A proline stands at the start of a helix on this bacterial phage tail protein, its nonpolar ring right next to a pair of acidic loop residues. That ring is part of the site addressed by a 64-residue minibinder, whose two helices reach across the neighboring loops. Every structure here is a model, and every verdict on binding is a prediction drawn from it, not a measurement.

The target sequence is: MPDPIISFIHAIHLAATAVEVPSETNKMDGVTDAPVNYTADSVDIAYLGQDGGWKRSMTTSKSFQIPISGHHMPEDPTHVLLRDAFLNNETVWLLIVKDADAAPGSQGDRFPVKVTSYEEGRTSTDVVTFSATLSGQGAPSAL

The binder starts as: SKEYVEQRKRQLREEQRESAQRYDGLIERAKNAGSPKLLAKLKAQRADTEAQFERLFEEADAQA

The predicted pose of the binder on its target:
Amino acid sequence: MPDPIISFIHAIHLAATAVEVPSETNKMDGVTDAPVNYTADSVDIAYLGQDGGWKRSMTTSKSFQIPISGHHMPEDPTHVLLRDAFLNNETVWLLIVKDADAAPGSQGDRFPVKVTSYEEGRTSTDVVTFSATLSGQGAPSAL
Amino acid sequence: SKEYVEQRKRQLREEQRESAQRYDGLIERAKNAGSPKLLAKLKAQRADTEAQFERLFEEADAQA
């Protein structure tokens, strides 16, 4: 029986510029969850006398959103960058590495985002947490 | 191809300028907060980013 895949945890990095690649200095520690939610918007199209009244649709735009959360690490530059990006409405780049051993261009994705919500909290055991919503700012690119 | 390389280098210089402004702001805020560990880490992150720009400029020149 194979072991559960615990090592499928992707490495998360947060960058202040579009050109940065994953490195030890921009690795974001403390992240426990960062799913990427993709959405495609569409409109219904119906023309008089065509398709016999059957519905058709056309895609108008694509978007993504990344709800990110974990432990708050106030002396980590990436956590400072996240909070700063929210306060100043500035773009940051979330780097998700899926396979660091792959060739460049196949290691993961770079997500241009704005932080549209930001929360810090405390658990009953006095653990400081963070959560934020990262809203896509254009298309992701390959790492 | 020389025109392509020069256009690429102009784009890289613009991005490098924006990066420097962004890090200068973060570092200034860390100084004002009196956080020497954060300040040191931000300076390391800035240095790493500058090294990445240097590599990108070298790659652009190699395509000439």
């Amino acid at each position: 029986m194979p072991d559960p895949i615990i090592s499928f945890i992707h490495a998360i990095h947060l960058a202040a510029t579009a050109v940065e690649v994953p490195s030890e200095t921009n690795k974001m520690d403390g992240v426990t969850d960062a799913p990427v939610n993709y959405t495609a918007d569409s409109v219904d199209i119906a023309y008089l006398g065509q398709d016999g009244g059957w519905k058709r649709s056309m895609t108008t735009s694509k978007s993504f959103q990344i709800p990110i959360s974990g432990h708050h690490m106030p002396e980590d530059p990436t956590h400072v960058l996240l909070r700063d990006a929210f306060l100043n409405n500035e773009t940051v780049w979330l780097l998700i590495v899926k396979d660091a051993d792959a060739a460049p261009g196949s290691q993961g994705d770079r997500f241009p985002v704005k932080v549209t919500s930001y929360e810090e909290g405390r658990t009953s055991t006095d653990v400081v947490t963070f959560s934020a919503t990262l809203s896509g700012q254009g298309a992701p690119s390959a790492l | 191809s020389k025109e392509y390389v020069e256009q690429r280098k102009r784009q890289l210089r613009e991005e490098q300028r924006e990066s420097a402004q962004r890090y200068d702001g973060l570092i200034e805020r860390a100084k004002n907060a009196g956080s020497p560990k954060l300040l040191a880490k931000l300076k390391a992150q800035r240095a790493d980013t500058e090294a990445q720009f240097e590599r990108l400029f070298e790659e652009a020149d190699a395509q000439a």

Each round places mutations in the template, the best binder so far, and compares the result with it.

## Round 1: positions 45 and 52

How does Q45F/Q52R look for binding? Very promising: predicted binding improves greatly. On the binder's second helix, Gln45 rests only against the target's Thr25, whereas Phe45 also reaches Asn26, Pro77 and Leu81. An aromatic ring plausibly suits those nonpolar proline and leucine surfaces better than an amide does. Arg52 keeps the glutamine's contact with target Glu20 and Val21, but its hydrogen bond goes to the backbone of Val19 instead of Val21. The mutations share the credit, and both enter the template.

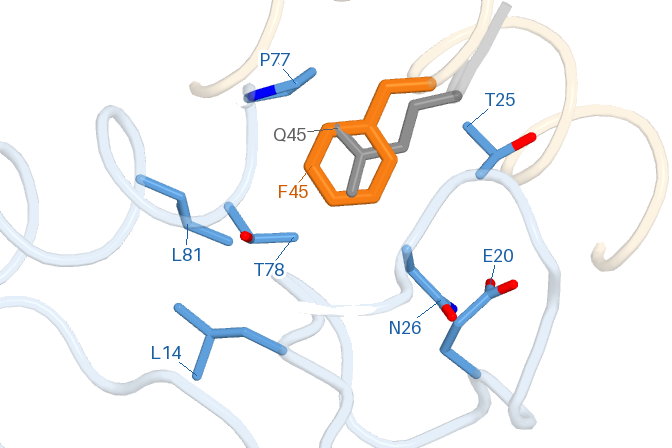
Q45F near Thr25, Asn26, Pro77 and Leu81, with the old side chain gray, the new one orange and target residues blue. Throughout, dashed lines are the polar contacts of just the one model drawn; the discussion ignores those that don't recur across predictions.

## Round 2: positions 12 and 48

What does L12A/D48E do to binding? It weakens predicted binding severely, leaving no reliable pose. In the template, Leu12 only grazes the target's Val19, while Asp48 hydrogen-bonds to target Ser23 and lies against Thr25. Alanine might undermine the binder's own packing, or the longer glutamate might fit poorly, but we cannot tell which. The template stays.

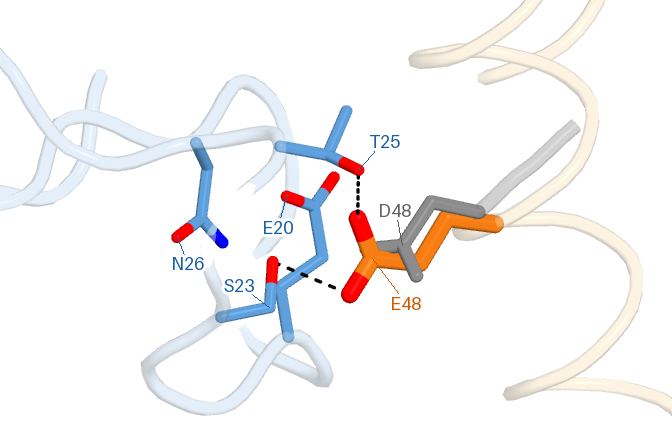
D48E beside the target's Glu20, Ser23 and Thr25.

## Round 3: position 19

Does S19A improve or worsen binding? Neither; the prediction is about neutral. Serine and alanine alike just brush the target's Thr17 from the first helix, so the hydroxyl seems to contribute little. The template keeps Ser19.

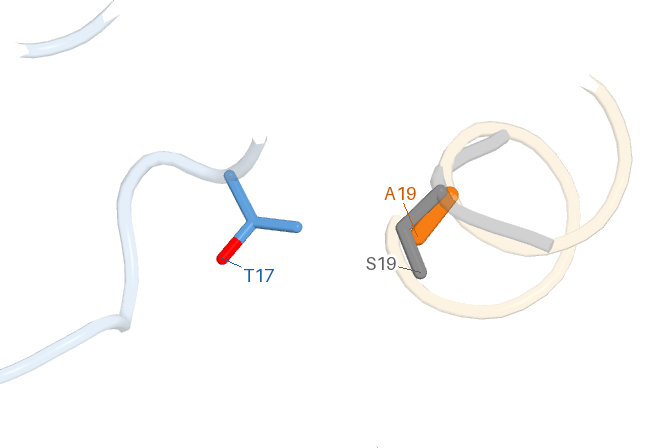
S19A next to the target's Thr17.

## Round 4: positions 7, 41 and 52

Could you tell whether Q7N/K41R/R52E improves affinity? No, predicted affinity drops sharply. Binder position 7 has no lasting target contact either way. Arg41 keeps the lysine's contact with target Pro77, adding a hydrogen bond to the Glu75 backbone and a salt bridge to Asp76. Glu52, however, gives up the hydrogen bond to target Val19 and the packing on Glu20 and Val21. That makes it the likeliest culprit, though this round does not isolate it. None is kept.

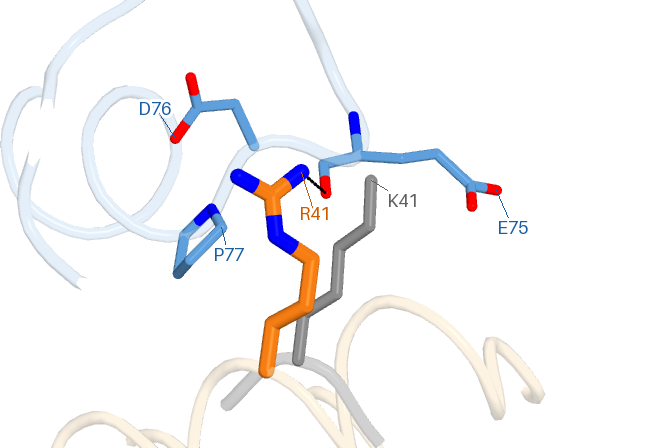
K41R beside the target's Glu75, Asp76 and Pro77.

## Round 5: positions 21, 35 and 41

How does Q21K/S35R/K41R look? Encouraging: computed binding improves. Binder position 21 makes no consistent target contact before or after. In the loop between the helices, Ser35 hardly reaches the target's Glu75, but Arg35 forms a salt bridge with it and hydrogen-bonds to the Pro74 backbone. Arg41 again bonds to the Glu75 backbone while resting on Pro77, and the backbone of binder Leu38 gains a bond to Glu75. Long, positive hydrogen-bond donors seem well matched to this acidic loop, although no single mutation can claim the gain. All three join the template.

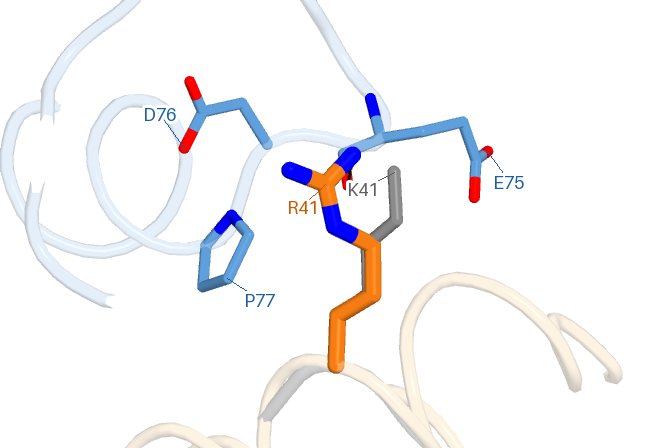
K41R with the target's Glu75, Asp76 and Pro77.

## Round 6: positions 41 and 48

What does R41Q/D48E do? It weakens modeled binding. Gln41 still touches the target's Pro77 but loses the bond to the Glu75 backbone. Glu48 keeps its hydrogen bond to target Ser23, drops the one to Thr25, and remains near the like-charged Glu20. Either lost bond could matter, and the template is unchanged.

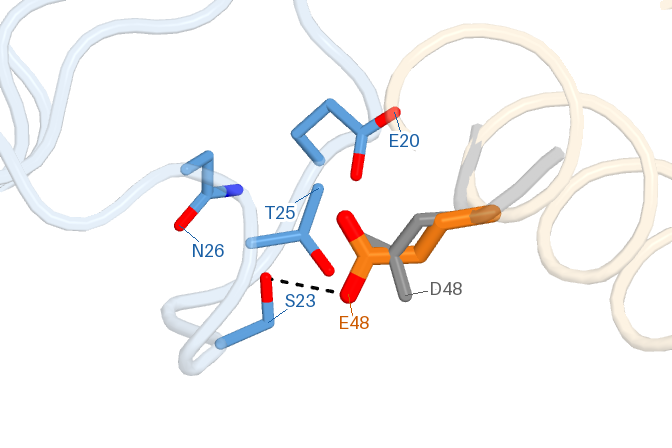
D48E among the target's Glu20, Ser23, Thr25 and Asn26.

## Round 7: position 23

Does Y23F help or hurt? It helps, by prediction. Tyr23 on the first helix only skims the target's Ala16, whereas Phe23 packs against it. Shedding the hydroxyl probably lets the ring settle beside that nonpolar methyl group. Elsewhere, binder Asp48 no longer sits close to target Glu20 or bonds to Ser23, and Phe45 leaves Thr25, so the effect may not be purely local. Phe23 goes into the template.

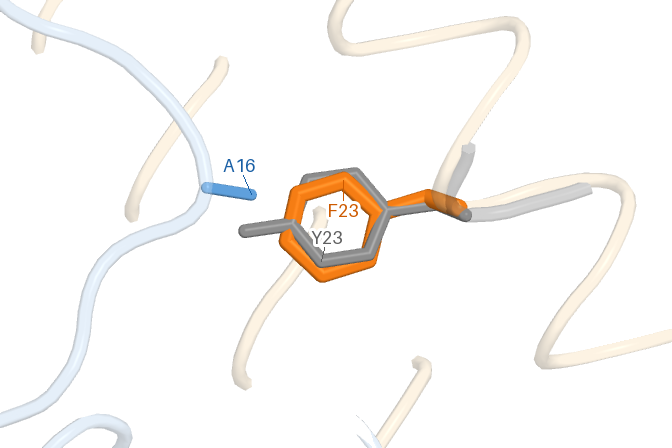
Y23F beside the target's Ala16.

## Round 8: positions 22, 44 and 52

Would you say R22F/A44I/R52Y raises affinity? No, expected affinity falls steeply, and no dependable pose emerges. The template's Arg22 lies against target Glu90 and hydrogen-bonds to the Thr91 backbone, which a phenylalanine side chain cannot do. Isoleucine adds bulk where Ala44 just meets target Thr25, and tyrosine removes the positive charge of Arg52 beside target Glu20. Any of these could contribute, and all are discarded.

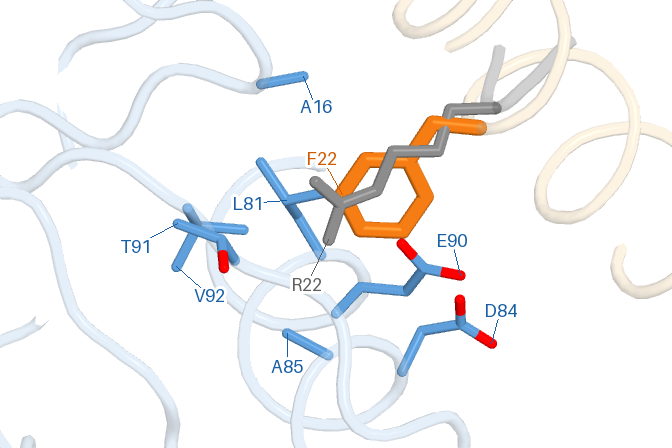
R22F near the target's Ala16, Asp84, Glu90 and Thr91.

## Round 9: position 35

How does R35Q look for binding? Unremarkable, with predicted binding about unchanged. Gln35 loses the salt bridge to target Glu75 and the bond to the Pro74 backbone, but the binder's Lys37 now pairs with Glu75. A neighboring positive residue can apparently cover for the arginine. The template retains Arg35.

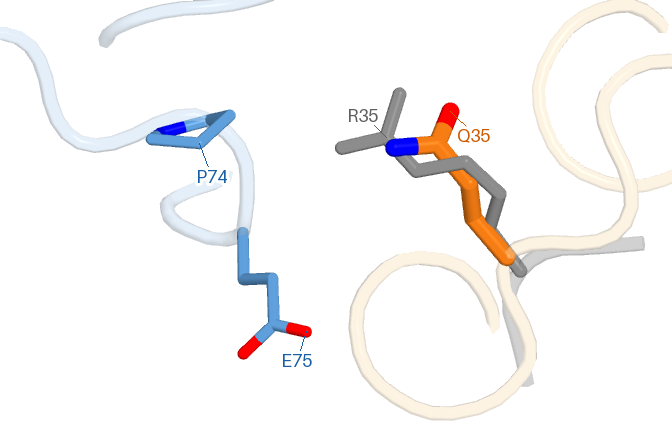
R35Q beside the target's Pro74 and Glu75.

## Round 10: positions 15, 29 and 53

What does E15R/R29Y/F53I do to binding? Predicted binding weakens drastically, and the binder's placement becomes uncertain. Arginine reverses the charge of Glu15, which lightly touches target Thr17, Ala18 and Val19. Tyrosine cannot reproduce the salt bridge from Arg29 to target Asp84, and isoleucine offers less surface than Phe53 lays on target Thr17 and Val19. The blame cannot be divided here, and the template stands.

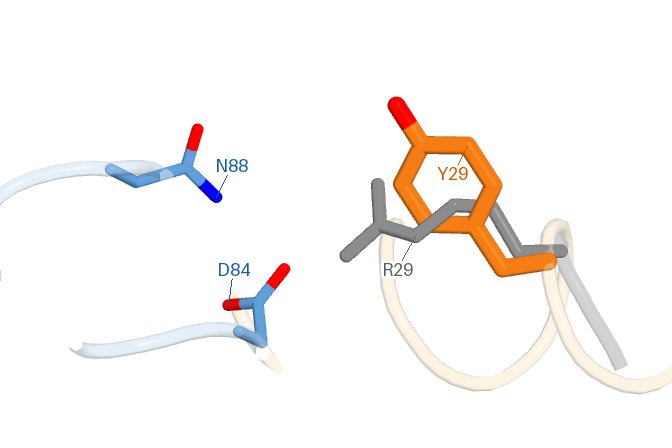
R29Y near the target's Asp84 and Asn88, with the variant laid onto the earlier design's pose.

## Round 11: position 52

Does R52Y alone improve or worsen binding? It worsens it greatly in the model. Yet Tyr52 still hydrogen-bonds to the target's Val19 backbone and packs along Val19, Glu20 and Val21, and it removes a positive charge from near target Arg110. The contacts do not explain this loss. Perhaps a flexible, positive side chain suits the Glu20 loop better than a rigid ring. Arg52 stays.

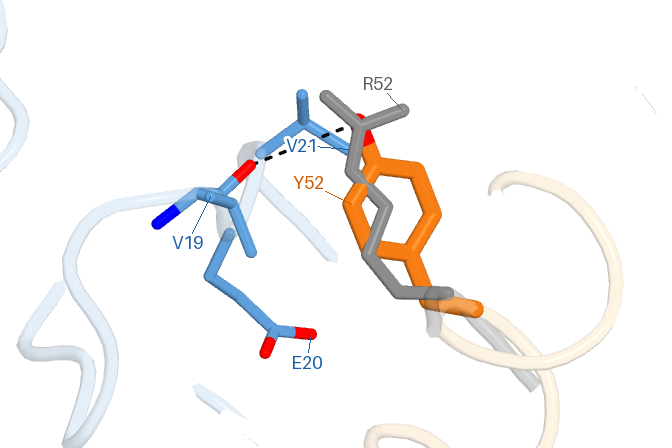
R52Y along the target's Val19, Glu20 and Val21.

## Round 12: positions 35 and 38

Can you tell whether R35K/L38Y improves affinity? No, predicted affinity plunges, with no trustworthy pose. The template's Leu38 nestles against target Glu75, Pro77 and Val80, where tyrosine may be too large. Lysine preserves the charge of Arg35, and even glutamine was tolerated there, so suspicion leans toward Tyr38 without proof. Neither is adopted.

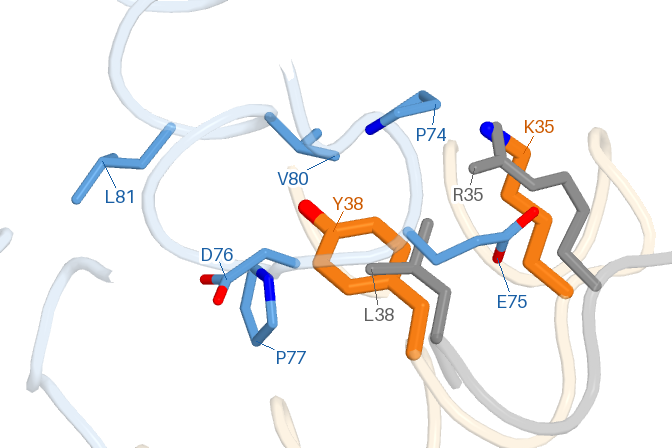
R35K/L38Y around the target's Pro74, Glu75, Pro77 and Val80.

## Round 13: positions 49 and 52

How does T49H/R52Y look? Very poor; computed binding deteriorates badly. Thr49 scarcely meets the target's Thr17 and Glu20, while His49 packs on both and hydrogen-bonds to Glu20. Tyr52 makes the same contacts as it did alone, when it was already costly. The histidine's added contacts do not rescue it, so the template is kept.

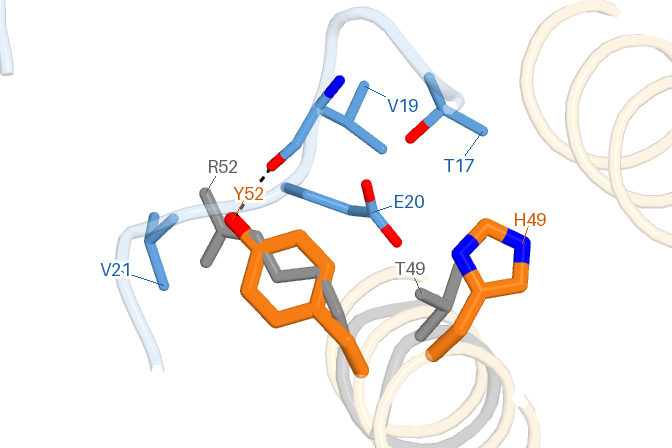
T49H/R52Y beside the target's Thr17, Val19, Glu20 and Val21.

## Round 14: position 15

What does E15R do by itself? It weakens predicted binding dramatically. Glu15 sits lightly by the target's Thr17 to Val19, but Arg15 forms a salt bridge with Glu75 in a different pose altogether. The new charge may draw the binder toward that acidic loop at the expense of its former fit. This mutation could also account for the loss in round 10, leaving its partners there unjudged. Glu15 stays.

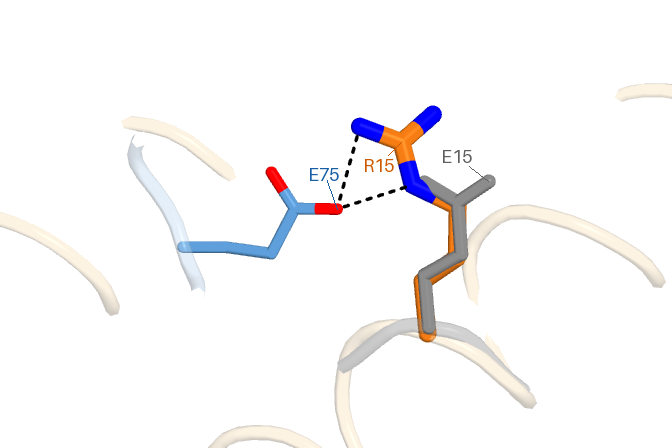
E15R and the target's Glu75, with the old binder laid onto the new pose.

## Round 15: positions 45 and 56

Does F45L/L56N improve or worsen binding to the target? It worsens it severely, the model predicts. Leu45 touches target Thr25 and Asn26 but misses Pro77 and Leu81, which the phenylalanine reaches. Asn56 still meets target Val19, though with a polar amide in place of leucine's hydrocarbon. The pose shifts, and binder Arg52 loses its bond to the Val19 backbone. Reduced nonpolar packing at either position is a plausible cause, and both mutations are dropped.

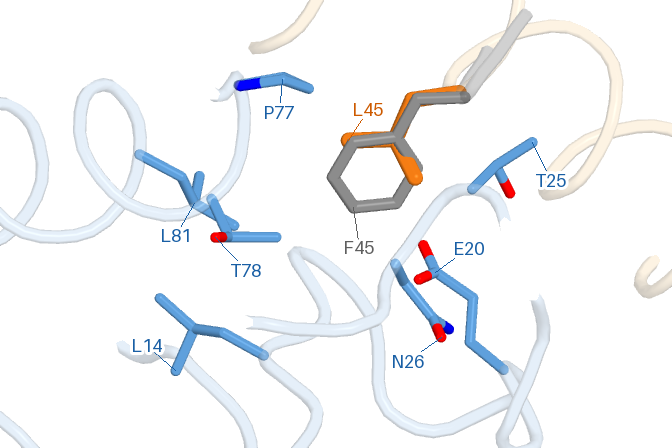
F45L among the target's Thr25, Asn26, Pro77 and Leu81.

## Round 16: position 52

Would you say R52E improves affinity? No, predicted affinity drops. Glu52 touches the target's Val19 and Val21 but loses the arginine's backbone hydrogen bond and its contact with Glu20, whose negative charge may repel it. Tyrosine fared worse still, so charge is probably only part of this position's preference. The template keeps Arg52.

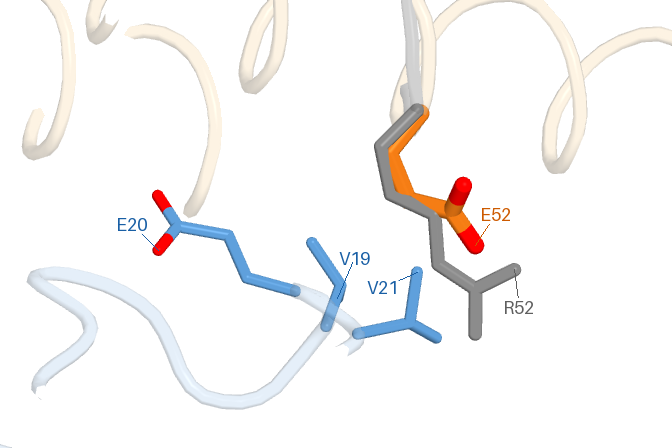
R52E along the target's Val19, Glu20 and Val21.

## What the target wants

The best design comes from round 7. It carries Q21K/Y23F/S35R/K41R/Q45F/Q52R, has a confidently modeled interface, and is predicted to bind far better than the starting binder.

Its sequence is: SKEYVEQRKRQLREEQRESAKRFDGLIERAKNAGRPKLLARLKAFRADTEARFERLFEEADAQA

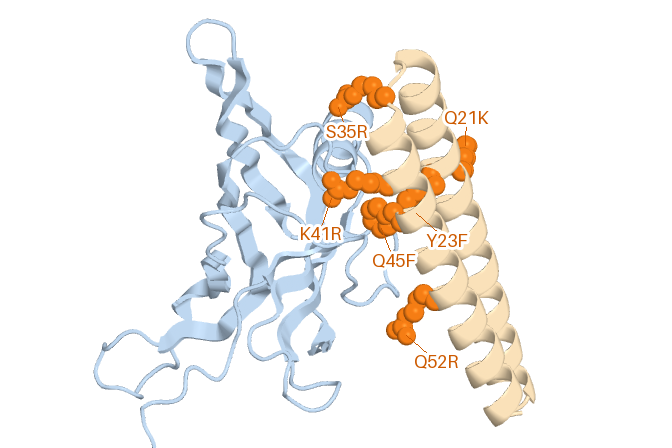
The whole final complex, with the target pale blue, the binder pale orange and side chains that differ from the start as orange spheres.

The predictions favor a nonpolar core: binder Leu38, Leu42 and Phe45 around the target's Pro77, with the phenylalanine extending to Leu81. Binder Phe23 covers target Ala16, while Phe53 and Leu56 cover Val19.

Around that core, they favor long, positive hydrogen-bond donors. Binder Arg52 follows the target's Val19 to Val21 loop, and Arg41 and Arg35 face the Glu75 loop, though glutamine serves about as well at 35. The design also retains Arg22 at target Glu90 and Thr91, Arg29 at Asp84 and the short Asp48 at Thr25, none of them tested alone.

The predictions argue most directly against tyrosine or glutamate at binder position 52 and arginine at 15, and they prefer phenylalanine to tyrosine at 23. More tentatively, they discourage a bulkier residue at 38, a smaller one at 45, a longer acid at 48 and a polar one at 56.